Comparing minibinder variants against a bacterial polynucleotide kinase

The target is a bacterial polynucleotide kinase, or possibly one domain of it: MGKWIGCDLDGCLAEYHDWHGPDHIGDPIPLMMSRVRAWRETGFEVRIFTARASDPKAVPPVREWLKKHGLGDMKITNEKDFEMVTCWDDRCVQVEPNTGRRVDGKLDI

The starting binder, which serves as the first template: SHRAFIAVLREASRQLGRTRGMTDDRGAEVFDDHLAALDRFGYSVSEALARIGRYFVRNAPTPRLRRAVERELRAAA

The predicted pose of the binder on its target:
Amino acid sequence: MGKWIGCDLDGCLAEYHDWHGPDHIGDPIPLMMSRVRAWRETGFEVRIFTARASDPKAVPPVREWLKKHGLGDMKITNEKDFEMVTCWDDRCVQVEPNTGRRVDGKLDI
Amino acid sequence: SHRAFIAVLREASRQLGRTRGMTDDRGAEVFDDHLAALDRFGYSVSEALARIGRYFVRNAPTPRLRRAVERELRAAA
């Protein structure tokens, strides 16, 4: 009900290779899109969690992209709240709770 | 049993992934993540499998898989 899954856009749900302005968004990534569709069809709220939402003028192109792919009612945000359960993002480093240690064992940023 | 239901759903997810451009077992990862998400949201295994089952009644890639899912849903009711 209040809980939601955050899904990043560029490099996570949509192909991303370079910035071509706010009007360009790549094709859906099949694995991630399949996850999003499955989650939504079984009752989970999924929100697009994207840096593009920091600019109000960049939001309409994201909305149109979502509509094109049957996801037009998804919320678009750049803000967490306490109801976000997980976030799916190609640029996140997961830490083990209460330790500060990386889950993936890498040393980069 | 849950094992049979899980096996049918995992296979349905794997084959659906193939129709969507995934290779190998990538579609099975979608199922594994889907079940884990339902568990994280507090659904029992039985409730989770039923929800995923209803998803595959709508989305099974073949009639044979849809019927297998329907059979498992009936058995679980």
């Amino acid at each position: 009900m209040g809980k939601w899954i955050g899904c990043d856009l560029d490099g996570c749900l949509a192909e991303y290779h370079d910035w071509h302005g706010p009007d360009h968004i790549g094709d859906p990534i099949p694995l991630m899109m399949s996850r999003v569709r499955a989650w939504r069809e079984t009752g989970f709220e999924v929100r697009i969690f994207t840096a593009r939402a920091s600019d109000p003028k960049a939001v309409p192109p994201v909305r149109e992209w979502l509509k094109k792919h049957g996801l037009g009612d998804m919320k678009i945000t750049n803000e967490k709240d306490f109801e976000m359960v997980t976030c799916w993002d190609d640029r996140c480093v997961q830490v083990e709770p209460n330790t500060g240690r990386r889950v993936d064992g890498k040393l980069d940023i | 049993s849950h094992r049979a239901f899980i096996a049918v759903l995992r296979e349905a997810s794997r084959q659906l992934g193939r129709t969507r451009g995934m290779t190998d077992d990538r579609g099975a990862e979608v199922f594994d993540d889907h079940l884990a998400a339902l568990d994280r949201f507090g659904y029992s295994v039985s409730e989770a499998l039923a929800r995923i089952g209803r998803y595959f009644v709508r989305n099974a890639p073949t009639p044979r898989l849809r019927r297998a899912v329907e059979r498992e849903l009936r058995a679980a009711a």

All structures, and all verdicts on whether a change helps, harms or maintains binding, are computed rather than measured.

Problem: How does the binder fare with H to W at position 34, in its second helix?

Solution: The design is far inferior by the score. Histidine rests against target A38 and T42 and hydrogen bonds to T42, whereas tryptophan yields no reliable model of the complex. Its larger ring probably does not fit.

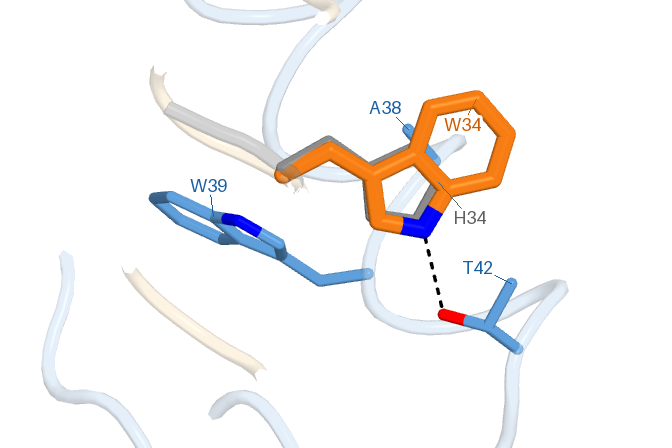
H to W at position 34 beside target A38, W39 and T42, with the old side chain gray, the new one orange and target residues blue. Dashes in these pictures mark polar contacts in a single prediction; some don't hold up in repeat predictions, and the text doesn't count them.

Problem: What follows from D to H at position 33 with F to Y at position 41, both in helix 2?

Solution: By the score, this pair is far inferior. Binder D33 forms a salt bridge with target R35 and touches W88, while binder F41 lies against target K3, I5, F44 and V85. The changed binder cannot be placed with confidence. The lost charge, the added hydroxyl or both could be responsible.

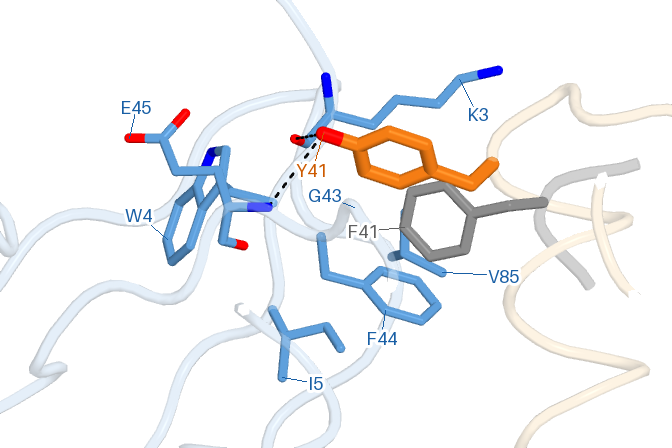
F to Y at position 41, with target residues including K3, I5, F44 and V85.

Problem: What about F to M at position 41 with R to K at position 58, the latter in helix 3?

Solution: The score is about level, so the template stays. Methionine meets the same target residues as phenylalanine, suggesting that another hydrophobic side chain can serve here. Lysine gives up arginine's salt bridge and backbone hydrogen bond to target E41, with no evident net cost in this pairing.

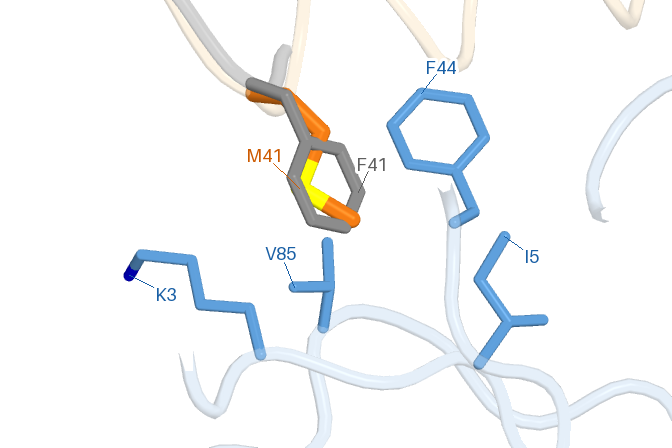
F to M at position 41 among target K3, I5, F44 and V85.

Problem: How does A to K at position 37, in helix 2, compare?

Solution: It is far inferior by the score. Alanine touches target F44, and with lysine no dependable binding arrangement emerges. A likely reason is the cost of burying a charge on a largely nonpolar surface.

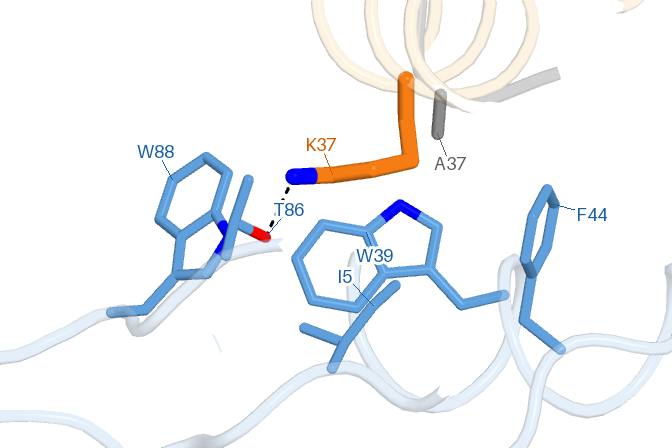
A to K at position 37 near target I5, W39, F44, T86 and W88.

Problem: What happens with H to N at position 34 plus R to M at position 51, the latter in helix 3?

Solution: The score marks this design as far inferior. Both original residues hydrogen bond to target T42, the arginine through the target's backbone, and the new complex is too uncertain to interpret. Methionine's side chain cannot donate such a bond, but this design does not separate the two changes.

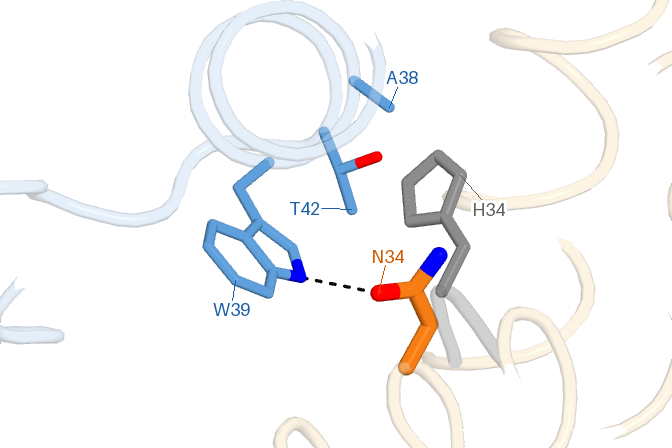
H to N at position 34 near target A38, W39 and T42.

Problem: What does A to M at position 37 do?

Solution: The design is far superior by the score and becomes the template. Where alanine reaches only target F44, methionine extends to I5, W39, T86 and W88. Its flexible, nonpolar chain appears to fill a hydrophobic hollow, outweighing the contact that binder R40 loses with target T86.

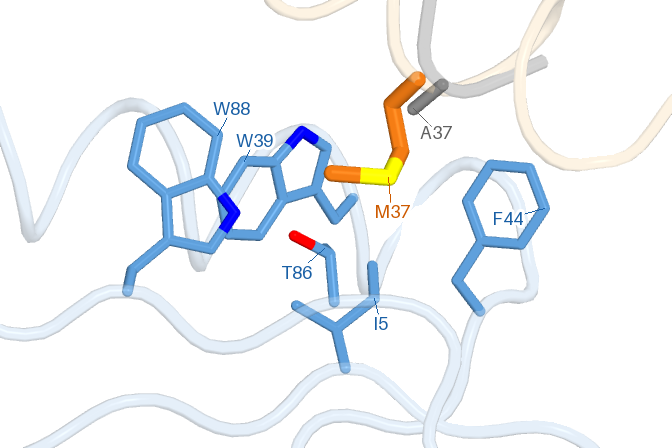
A to M at position 37 among target I5, W39, F44, T86 and W88.

Problem: How does T to S at position 19, in helix 1, fare?

Solution: It roughly ties with the template and is not kept. Neither side chain has a lasting contact with the target, which probably explains why removing a methyl group matters little.

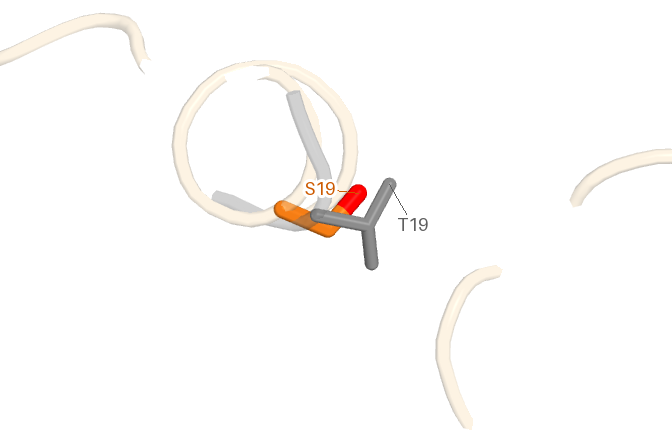
T to S at position 19, with no target residue near enough to draw.

Problem: What comes of E to Q at position 29 with R to P at position 40, both in helix 2?

Solution: The result is far inferior by the score. Glutamate's salt bridge to target R35 gives way to glancing contact with L31 and R35. Proline still touches target V85 but lacks arginine's hydrogen bond to its backbone. Elsewhere, binder H34 gains contact with target W39, and binder R20 loses a hydrogen bond to target S34. Both the missing salt bridge and proline's tendency to disrupt helices are plausible causes.

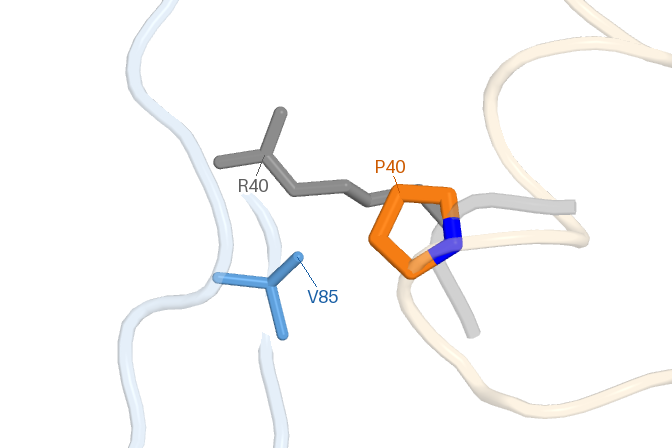
R to P at position 40 beside target V85.

Problem: How do V to M at position 30 and H to S at position 34, both in helix 2, fare together?

Solution: They make a far inferior design by the score. In the template, valine lies against target S34 and R35, and histidine against target A38 and T42. No trustworthy pose is found after the changes. Methionine may crowd its site or serine may leave a gap.

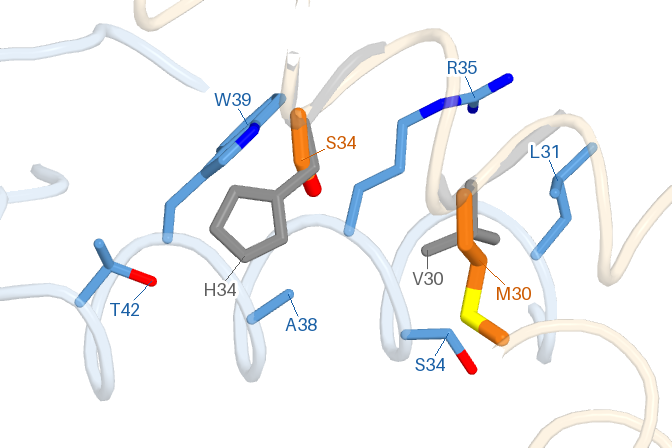
V to M at position 30 and H to S at position 34, overlaid on the template's pose, with target L31, S34, R35, A38, W39 and T42.

Problem: What is the effect of R to T at position 40?

Solution: The score is essentially unchanged, and arginine stays. Threonine only grazes target V85 and loses the hydrogen bond to its backbone, so that interaction seems to contribute little.

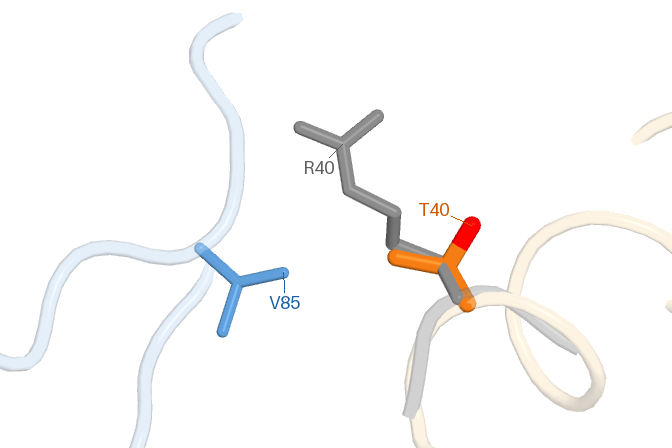
R to T at position 40 beside target V85.

Problem: And R to T at position 20, in helix 1?

Solution: This design is inferior by the score. Arginine hydrogen bonds to target S34 in this template, while threonine merely brushes target P30 and S34. A short, branched side chain may suit this helical position less well than a long polar one.

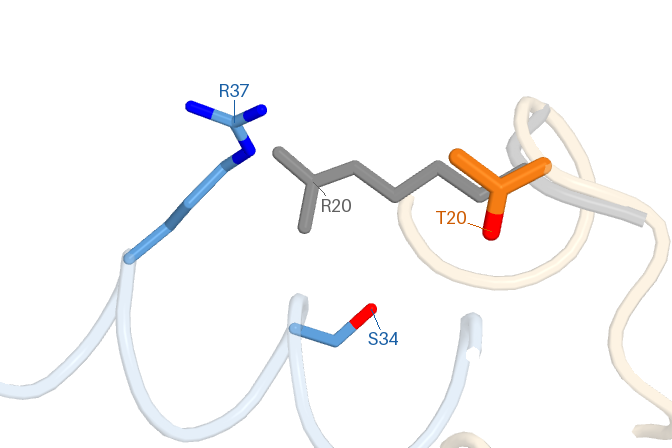
R to T at position 20 near target S34 and R37.

Problem: How does Y to R at position 55, in helix 3, compare?

Solution: It is superior by the score and is carried forward. Tyrosine lies against target A38 and E41. Arginine keeps both contacts, reaches target T42 and adds a salt bridge to E41, a charge pairing that probably explains the gain. Meanwhile binder H34 picks up target W39, binder R51 settles against target T42, and binder N59 loses its hydrogen bond to target E41.

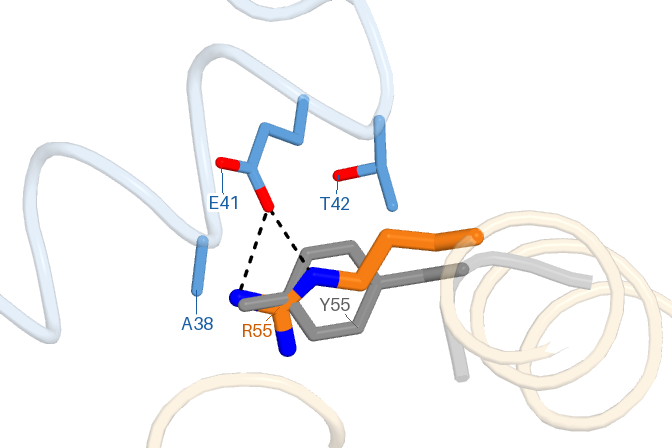
Y to R at position 55 with target A38, E41 and T42.

Problem: What results from M to L at position 22, in a loop, with L to H at position 38, in helix 2?

Solution: By the score the design is superior, and both changes enter the template. Binder L22 keeps methionine's contacts with target P30 and L31 but not S34. Binder H38 touches target T42 as well as the F44 that leucine already met. Binder M37 also gains target F44, while binder R20 loses its bond to target S34 and binder R51 its packing against target T42. Fuller coverage around target F44 may help, though neither change can be credited alone.

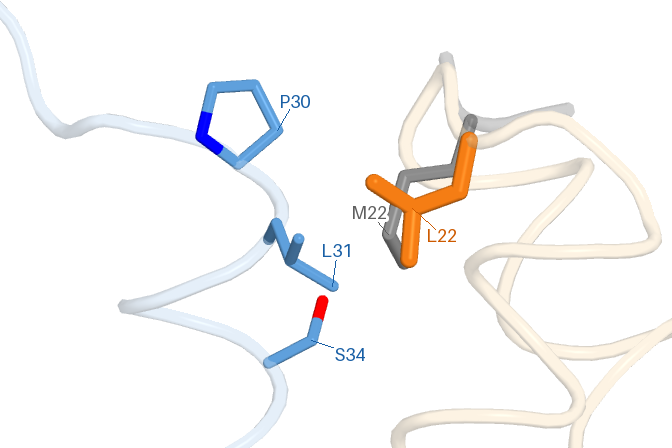
M to L at position 22 with target P30, L31 and S34.

Problem: What does I to L at position 52, in helix 3, do?

Solution: It leaves the design inferior by the score. Both side chains only skim target T42, so their own contacts do not explain this. Binder F41 gains contact with target W4 and binder R58 loses its hydrogen bond to the backbone of target E41, which may reflect a shift in helix packing.

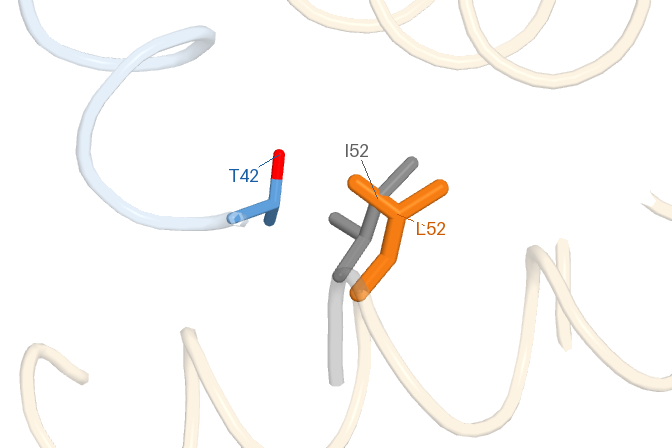
I to L at position 52 near target T42.

Problem: How does H to L at position 34 fare?

Solution: The score ranks it inferior. Leucine preserves contact with target A38, W39 and T42 but cannot make histidine's hydrogen bonds to T42 and the A38 backbone. This site apparently rewards a polar group as well as a good fit.

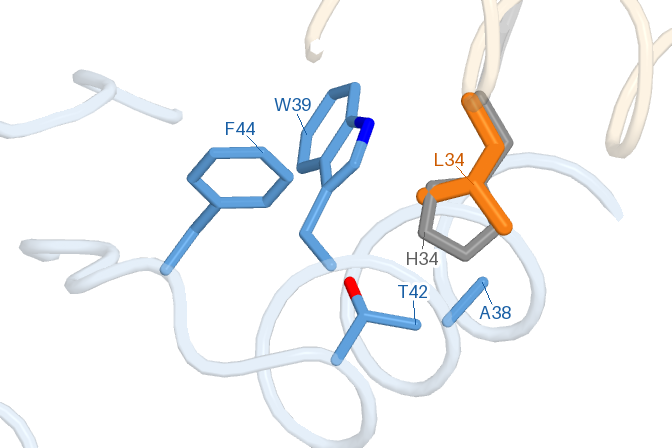
H to L at position 34 with target A38, W39, T42 and F44.

Problem: What follows from R to Q at position 20?

Solution: The design is on a par with the template, which keeps its arginine. That residue now sits near the like charge of target R37, whereas neutral glutamine hydrogen bonds to target S34. The exchange looks favorable, so the contacts do not fully explain the tie, but either long polar side chain seems acceptable.

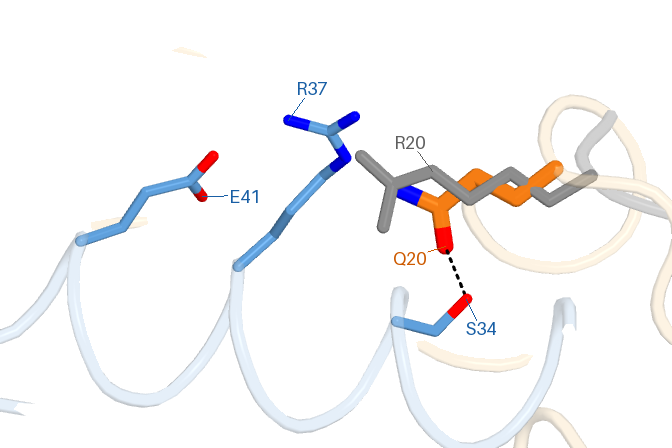
R to Q at position 20 near target S34, R37 and E41.

Problem: What happens with H to N at position 34 on its own?

Solution: The two designs are comparable by the score, and histidine is retained. Asparagine touches target A38 and W39 and keeps the hydrogen bond to T42, though not the one to the A38 backbone. This casts suspicion on R to M at position 51 in the earlier pair, although the template has since changed.

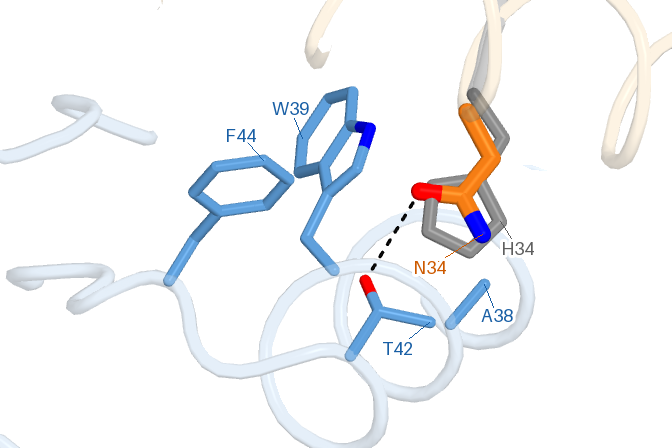
H to N at position 34 with target A38, W39, T42 and F44.

Problem: How does L to W at position 22 compare?

Solution: It is far inferior by the score. Tryptophan keeps leucine's contacts with target P30 and L31 and adds S34, to which binder R20 also regains its hydrogen bond. However, binder V30 loses contact with target S34 and R35, suggesting that the bulky ring pushes this part of helix 2 away.

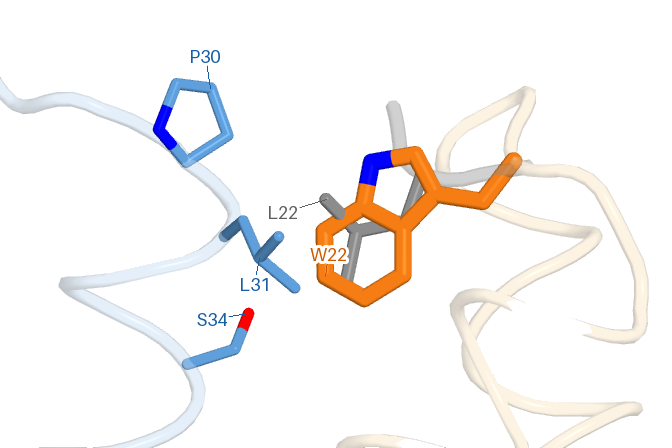
L to W at position 22 with target P30, L31 and S34.

The best design overall is far superior to the start by the score, and its interface is predicted with confidence. It carries M to L at position 22, A to M at position 37, L to H at position 38 and Y to R at position 55.

Its sequence is: SHRAFIAVLREASRQLGRTRGLTDDRGAEVFDDHLAMHDRFGYSVSEALARIGRRFVRNAPTPRLRRAVERELRAAA

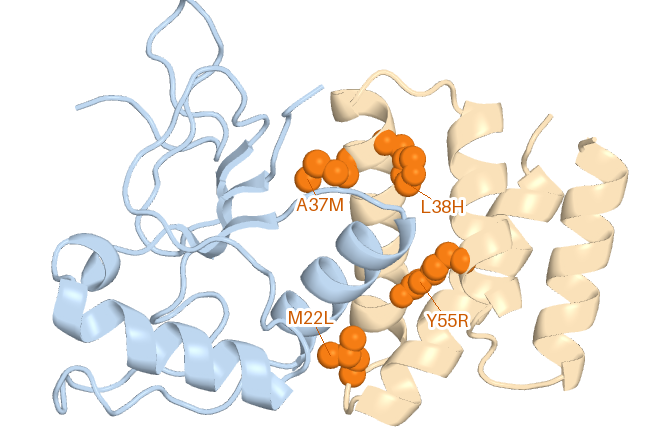
The whole final complex, with the target pale blue, the binder pale orange and the side chains that differ from the start as orange spheres.

The predictions favor an interface carried mainly by binder helix 2. Position 37 does best with methionine, a long nonpolar side chain among target I5, W39, F44, T86 and W88. Position 41 suits a hydrophobic residue such as phenylalanine or methionine, and position 34 a medium-sized polar one, histidine or asparagine, that hydrogen bonds to target T42. Binder E29 and D33 pair with target R35, V30 lies against it, and binder R51 bonds to the backbone of target T42. All four seem worth keeping, though none is tested alone. Arginine is favored at position 55, facing target E41, and leucine at 22 and histidine at 38 are favored as a pair.

The predictions disfavor tryptophan at binder positions 22 and 34, lysine at 37, leucine at 34 or 52, and threonine at 20. Proline at 40 and tyrosine at 41 also merit caution, although each appears only alongside another change.